The target was ribosomal RNA small subunit methyltransferase G from Hyphomicrobiales.

Target sequence: MVVLVEQKYQELLNMLPSVSRETMENLIQFESLIIQWNAHINLISAATVPFLWTRHILDSAQIYPLYSQCLHWCDLGSGGGFPAIVIAIFLKEKQKGHIDLIESNGKKVAFLRTVIAQLNLPATVYHCRIEDVYQKINAPEIITARGLASLNTLLQLTFPWLKQKTIALLQKGRDYAIEVENAYANWRFNLLKHQSKIDENSVILEISHVRSCQG

Starting minibinder sequence: METVKEIMAEFIQFDFKVNEFSVEEAIERFESMLKRLKSAKMDDEEMYDELKDVIEAFIEHYEKRLAAQ

Computed backbone of the complex, before any changes:
């Protein structure tokens, strides 16, 4: 048990060399909350529980250093809190910034509220659909999403922000190239591909300056 | 009169320590919160729905665990 926790911390330090022991403790507590709540409501599939640290925690952690200077983040379809709660924990360590979490499922919202309160995180959950968020919060510097929708759909949903200065960091699997090609039917954008440190078949797509082709 | 937000705060505090309680004790606590929630002063309609749904799911799960013993 102590050896496993130390191994997890070393893996995290390989991505984020300055992470404190206190931040590591917060990540472990978040992991424990996921395991506890998943017995009652389905936050993650039972098959992925044994891989929670690598497939969810580290997978989320690699996003933060791409734009660690940014102070206002918004996560779309936050679910069980990936990447949002992990980012919130790093913002807490920095003692600056805030992340807004958009989630429409009431049980998942209750979970996210519980985590944020218990860990005292700089985060707010909005129980709404993504389409309704523009009336509730100002444009963030960074938006994130994992497994929410096709790229074309995400661009359509977030165009009001992405046509301006907002940058999207979108986690995508092996089909990302097909999704990018399909999105080019309707959109033009700046694209930077970041290879995942966790899964060779996964990437983080950095998208900015979105423009409509039709007009 | 208790508000929805006050019962949510109680739920969060209890969840933090729930593993210190027996299955029967946890069910009693969640049932008490649910009953009080139904009579609470409505200060947050979305939170009411969220909390009601999650407490019901927790009670159902614990009741299944008790029946399986």
């Amino acid at each position: 048990m102590v050896v496993l926790v130390e191994q997890k911390y070393q893996e995290l330090l390989n991505m984020l060399p300055s992470v404190s022991r206190e931040t590591m403790e917060n990540l472990i507590q978040f992991e424990s909350l996921i395991i506890q709540w998943n017995a009652h409501i389905n936050l993650i599939s039972a098959a992925t529980v044994p891989f929670l640290w690598t497939r969810h925690i580290l997978d989320s952690a690699q996003i933060y250093p791409l734009y660690s200077q940014c102070l206002h983040w918004c996560d779309l379809g936050s679910g069980g809190g990936f990447p949002a709660i992990v980012i919130a924990i790093f913002l807490k360590e920095k003692q600056k910034g805030h992340i807004d979490l958009i989630e429409s499922n009431g049980k998942k919202v209750a979970f996210l509220r519980t985590v944020i309160a218990q860990l005292n995180l700089p985060a707010t959950v909005y129980h709404c659909r993504i389409e309704d968020v523009y009336q509730k919060i100002n444009a963030p510097e960074i938006i994130t999403a994992r497994g929410l929708a096709s790229l074309n759909t995400l661009l359509q949903l977030t165009f009001p922000w992405l046509k301006q200065k907002t940058i999207a960091l979108l986690q995508k699997g092996r089909d990302y190239a097909i999704e990018v090609e399909n999105a080019y039917a309707n959109w033009r954008f700046n694209l930077l591909k970041h290879q995942s440190k966790i899964d060779e078949n996964s990437v983080i797509l950095e998208i900015s300056h979105v423009r409509s082709c039709q007009g | 009169m208790e508000t929805v937000k006050e019962i949510m705060a109680e739920f969060i505090q209890f969840d933090f320590k729930v593993n210190e309680f027996s299955v029967e004790e946890a069910i009693e606590r969640f049932e008490s919160m649910l009953k009080r929630l139904k009579s609470a002063k409505m200060d947050d309609e979305e939170m009411y729905d969220e909390l009601k749904d999650v407490i019901e799911a927790f009670i159902e799960h614990y009741e299944k665990r008790l029946a399986a013993q």

All structures and effects on binding described here were computed, and none was measured.

The first variant, D15N, was predicted to destabilize the complex severely relative to the starting design, which served as the baseline. Asp15, on helix 1 of the binder, had hydrogen-bonded to the target's Gln36, Trp37 and Gln118 while resting against that same tryptophan. With asparagine there, the binder could not be placed reliably, so there were no new contacts to read. Asparagine is nearly the same size, but it trades a charged, hydrogen-bond-accepting oxygen for a donor. Since all of those target side chains can donate hydrogen bonds, the site probably needed the full carboxylate.

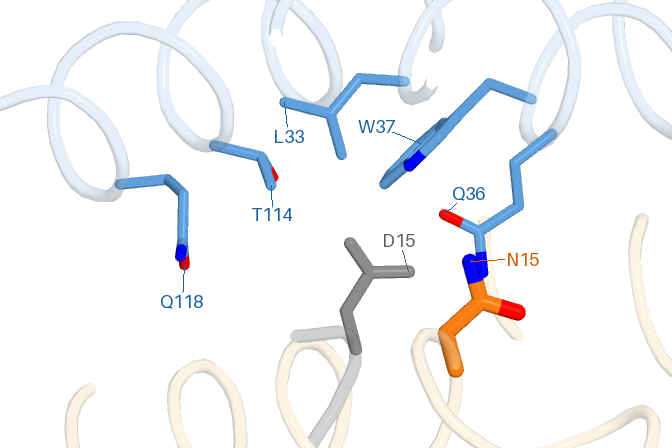
The D15N mutation, with the old side chain in gray, the new one in orange, and target residues Leu33, Gln36, Trp37, Thr114 and Gln118 in blue. These views use one predicted model apiece and draw its polar contacts as dashes; the discussion ignores those that don't recur across predictions.

I12V underperformed the baseline in silico by a wide margin. One turn from Asp15 on helix 1, the binder's Ile12 had lain against Thr114 and Ala117 of the target and made a backbone hydrogen bond to its Gln118. Valine keeps the branched, nonpolar character and is just one carbon smaller, yet the variant had no convincing binding mode. A backbone bond does not require a particular side chain, so lost packing seemed the likelier cause.

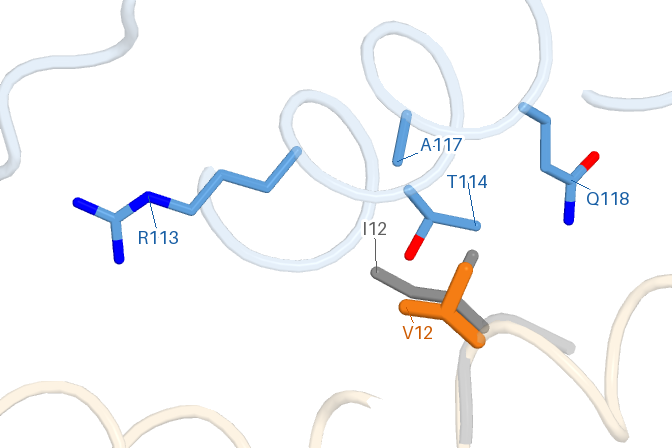
Binder position 12 in I12V, beside the target's Arg113, Thr114, Ala117 and Gln118.

With I12R, the prediction was a strongly destabilized complex. The isoleucine's fit against target residues Thr114 and Ala117 gave way to an uncertain placement of the whole binder. Arginine has ample reach, but it is flexible and charged, a poor match for the methyl groups on that patch, and it would also bring positive charge near the target's Arg113. Taken with the valine result, this suggested that the particular nonpolar shape of isoleucine mattered.

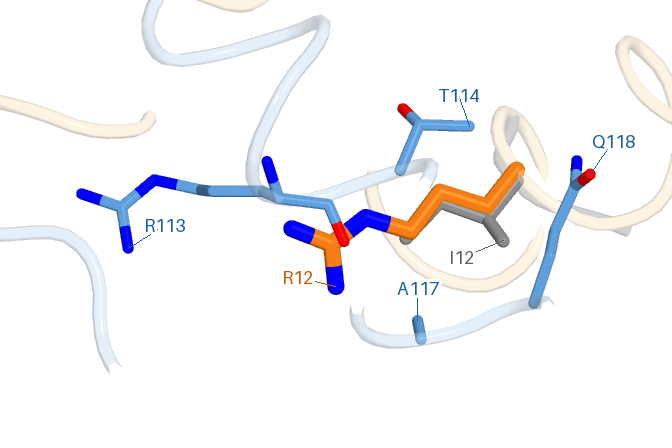
I12R laid onto the baseline's pose, with target residues Arg113, Thr114, Ala117 and Gln118.

D15K greatly underperformed in silico. No dependable arrangement emerged to replace the hydrogen bonds between the binder's Asp15 and the target's Gln36, Trp37 and Gln118. Lysine reverses the charge, is considerably longer and ends in a group that can only donate hydrogen bonds. Both mutations at this position were therefore consistent with a need for a compact, negatively charged acceptor.

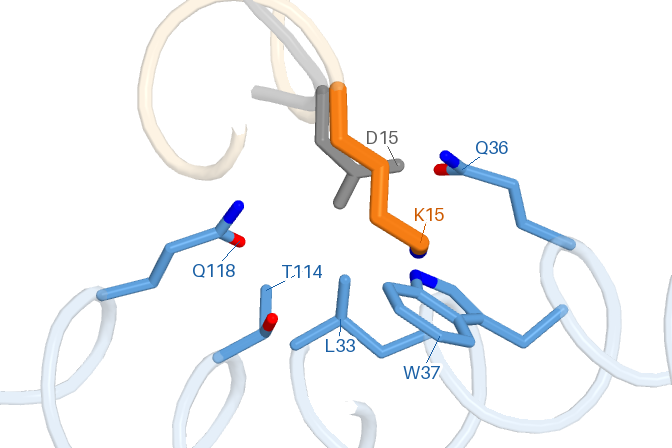
D15K superimposed on the baseline's pose, among the target's Leu33, Gln36, Trp37, Thr114 and Gln118.

The I12S mutation was predicted to destabilize the complex markedly. Serine is small and polar, with little of the surface that isoleucine had presented to Thr114 and Ala117 on the target, and the model no longer settled on a bound position. A shorter hydrophobe, a long cation and a small polar residue had now all fared poorly here, plausibly because none reproduced the isoleucine's packing.

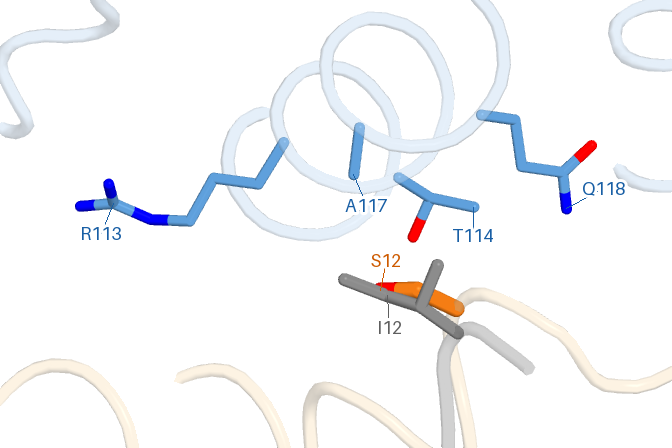
Close-up of I12S with Arg113, Thr114, Ala117 and Gln118 of the target.

On helix 3 of the binder, F58D underperformed the baseline heavily in silico. Phe58 had leaned on the target's Trp37 and His40, forming a cluster of aromatic rings, whereas the aspartate variant yielded no trustworthy complex. Replacing a broad nonpolar ring with a short carboxylate would leave that surface uncovered, and burying the charge would carry a desolvation cost. The target's Trp37 apparently suited an aspartate as a hydrogen-bond partner at binder position 15, but not as a packing partner at 58.

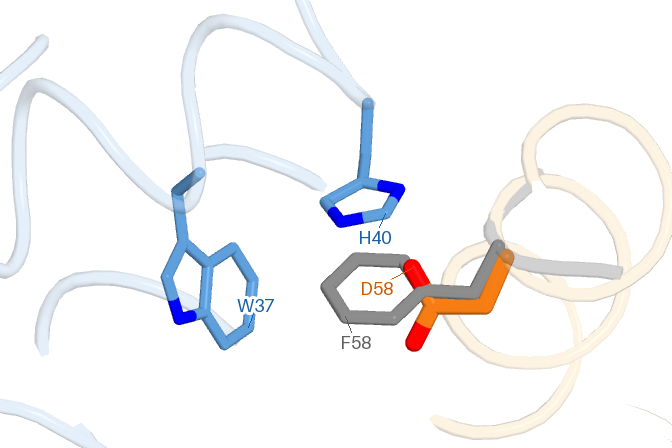
F58D overlaid on the baseline's pose next to target residues Trp37 and His40.

A large destabilization of the complex was predicted for F11M. The binder's Phe11, on helix 1, had also sat against the target's Trp37, and with methionine in its place the docking became unreliable. Methionine is hydrophobic and only somewhat smaller, so nonpolar character alone seemed insufficient. A flat, rigid ring probably complemented the indole better than a flexible chain could.

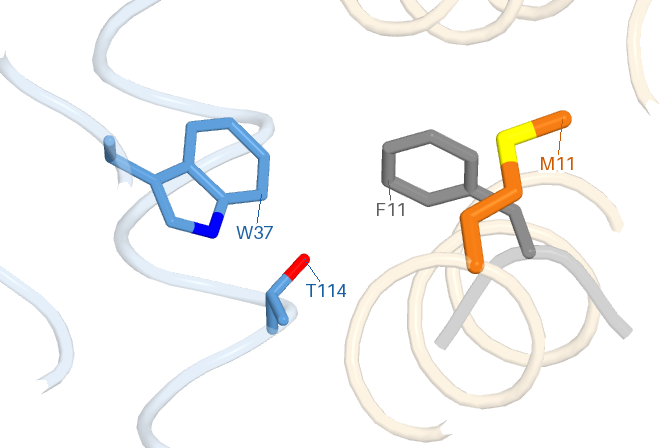
F11M placed on the baseline's pose, with the target's Trp37 and Thr114.

The A57W variant underperformed severely in silico. Ala57, on the binder's helix 3, had only grazed His40, Ile41 and Lys107 of the target. Such light contact can mean there is a cavity to fill, but it can also mean that a methyl group is about all that fits. The variant had no well-defined bound structure in which to check for a clash, though crowding by the bulky indole was a reasonable inference.

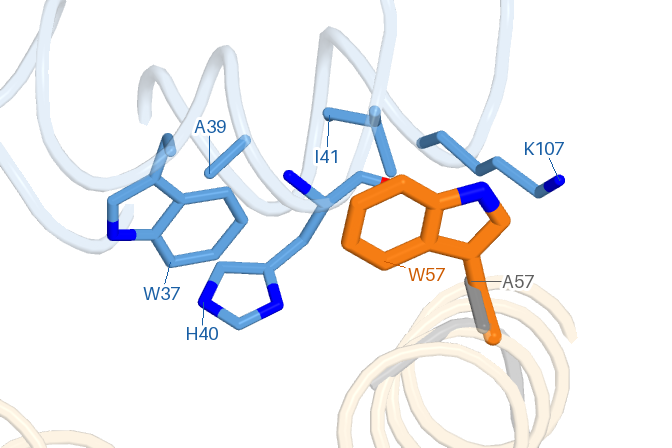
A57W laid onto the baseline's pose, surrounded by target residues Trp37, Ala39, His40, Ile41 and Lys107.

E50Q was predicted to leave the complex far less stable. From helix 3, the binder's Glu50 had formed a salt bridge with the target's Arg113, hydrogen-bonded to its His127, and nestled against its Gly106, Val109 and His127. Glutamine could in principle preserve the packing and the hydrogen bond, but no credible interface was modelled. Because the mutation removes the charge while changing the shape very little, it pointed to the salt bridge as the important loss.

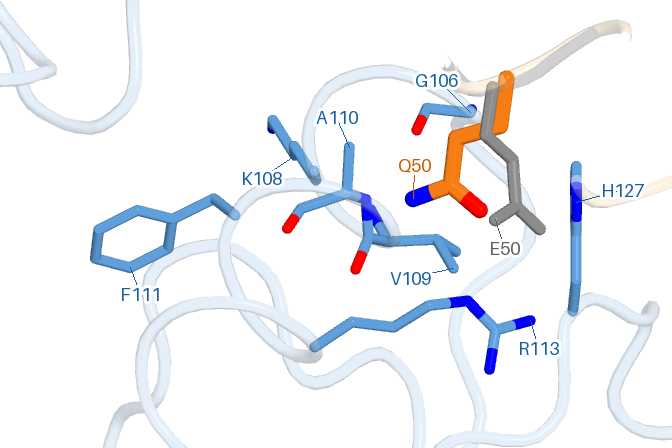
E50Q superimposed on the baseline's pose, with target residues including Gly106, Val109, Arg113 and His127.

In silico, A57L greatly underperformed the baseline. The alanine's glancing contacts with the target's His40, Ile41 and Lys107 were not replaced by any that could be trusted. Leucine is much smaller than tryptophan and is comfortable in a helix, so this result strengthened the idea that position 57 had little room, perhaps because helix 3 had to lie close to the target there.

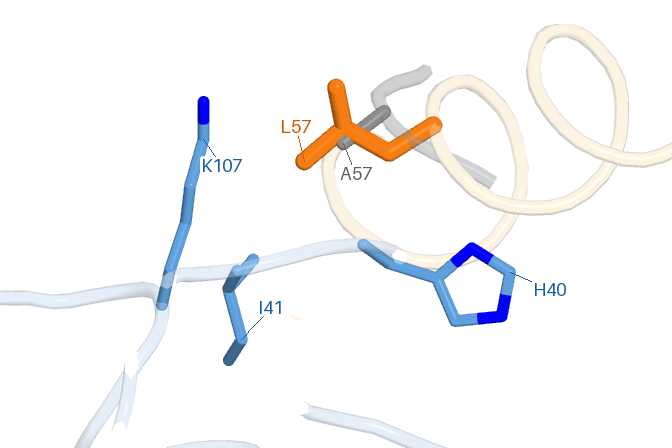
The A57L mutation beside His40, Ile41 and Lys107 of the target.

The next variant, E50M, was predicted to destabilize the complex substantially. Methionine's unbranched chain might have covered target residues Gly106 and Val109 much as the glutamate had, but it cannot pair with the target's Arg113 and is a weak hydrogen-bond partner for its His127. The binder's position became indeterminate, suggesting that nonpolar contact could not stand in for the carboxylate.

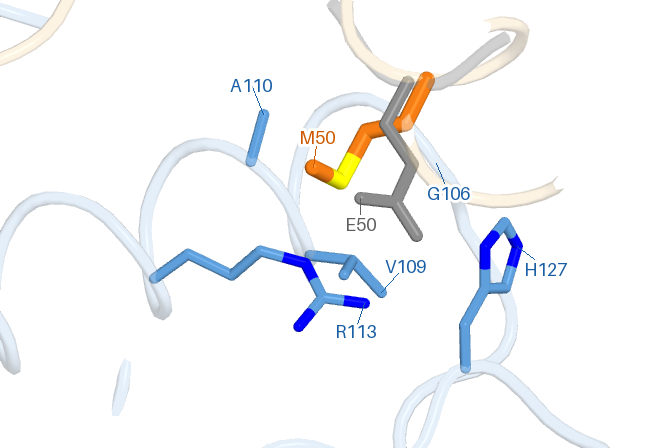
E50M overlaid on the baseline's pose, near the target's Gly106, Val109, Ala110, Arg113 and His127.

E50K underperformed by a large margin in silico. It put a positive charge where the binder's Glu50 had paired with the target's Arg113, presumably turning attraction into repulsion, and no reliable bound geometry resulted. Repulsion was not needed to explain the outcome, however, since the neutral replacements had also fared badly. What glutamine, methionine and lysine shared was the absence of a negative charge.

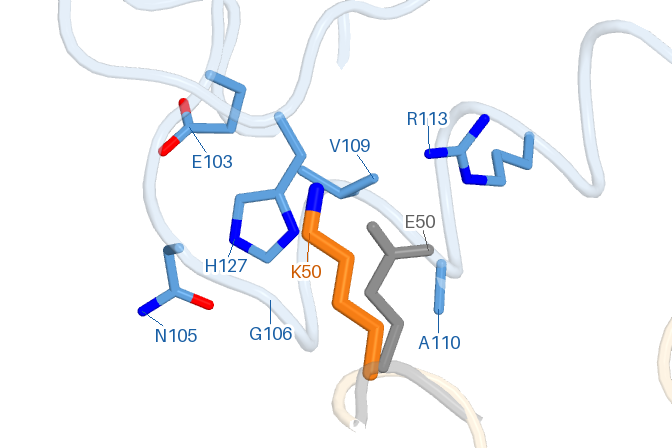
E50K placed on the baseline's pose, with target residues including Glu103, Gly106, Val109, Arg113 and His127.

E46Q was predicted to stabilize the complex greatly, and this variant became the baseline. Glu46, a turn before Glu50 on the binder's helix 3, had only brushed the target's His127. Gln46 lay against that histidine and hydrogen-bonded to its backbone. A glutamine amide can donate to a backbone carbonyl, which a charged glutamate cannot, and this may explain the new bond. Removing a negative charge close to the binder's Glu50 may also have helped. The same exchange that had been so costly at position 50 was favorable here, where there was no salt bridge with the target to lose.

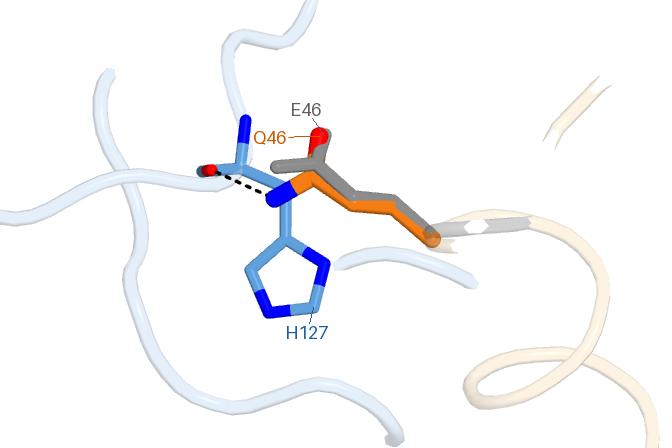
Close-up of E46Q with the target's His127.

Added to the E46Q baseline, H61T outperformed it in silico and was carried forward, although the gain was smaller than the preceding one. His61, toward the end of the binder's helix 3, had contacted the target's Ala39 and His40 and hydrogen-bonded to the Ala39 backbone. Thr61 gave up the alanine, stayed against the target's His40 and hydrogen-bonded to that residue instead. A short hydroxyl-bearing side chain may have suited the spacing better, securing a histidine that the binder's Phe58 and Tyr62 also touched.

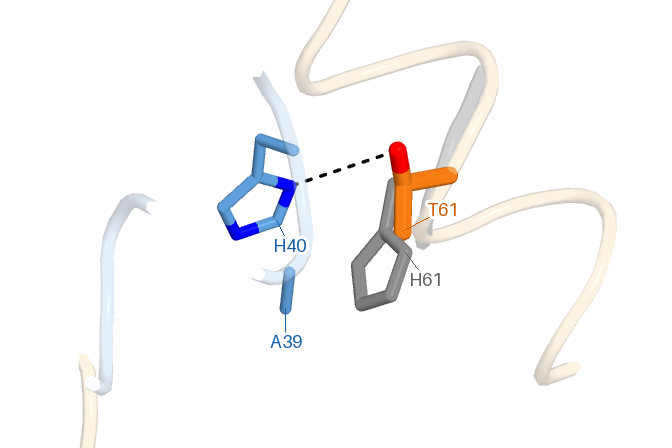
The H61T mutation alongside target residues Ala39 and His40.

V54L, made on the E46Q+H61T baseline, was predicted to destabilize the complex sharply and was not kept. Val54, in the middle of the binder's helix 3, had fitted against both Trp37 and Ala110 of the target. With leucine, the binder could no longer be positioned with any certainty. Both residues are nonpolar, so the likely problem was shape: leucine is larger and branches farther from the backbone, which could have pushed the surfaces apart.

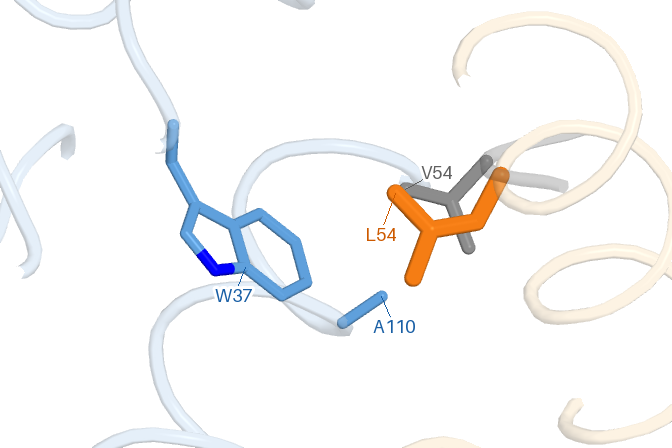
V54L shown with Trp37 and Ala110 of the target.

The best design overall was E46Q+H61T, which far outperformed the starting design in silico. Its interface was modelled with confidence and retained the original contacts at the unmutated positions.

Final minibinder sequence: METVKEIMAEFIQFDFKVNEFSVEEAIERFESMLKRLKSAKMDDEQMYDELKDVIEAFIETYEKRLAAQ

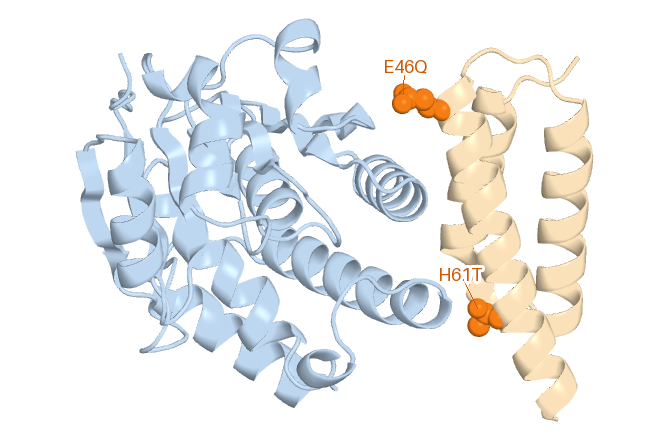
The whole final complex, with the target in pale blue, the binder in pale orange and the side chains changed by E46Q+H61T as orange spheres.

For this target, the predictions favored a binder that used helices 1 and 3 to surround the target's Trp37, with aromatic rings at binder positions 11 and 58, a compact valine at 54, and an aspartate at 15 that also hydrogen-bonded to the target's Gln36 and Gln118. They favored isoleucine at binder position 12, against the target's Thr114 and Ala117, and glutamate at 50, to engage its Arg113 and His127. The binder's Phe16, Met47, Asp53 and Tyr62 also made contacts, but were never varied, so their importance remained untested.

The predicted gains came from neutral polar side chains at either end of the helix 3 contact surface: glutamine at 46, reaching the backbone of the target's His127, and threonine at 61, bonding to its His40. The predictions argued against neutralizing or reversing the binder's charges at 15 and 50, removing the rings at 11 and 58, putting a shorter or polar residue at 12, and adding bulk at 54 or 57. In this central part of the interface, even conservative mutations were computed to be very costly.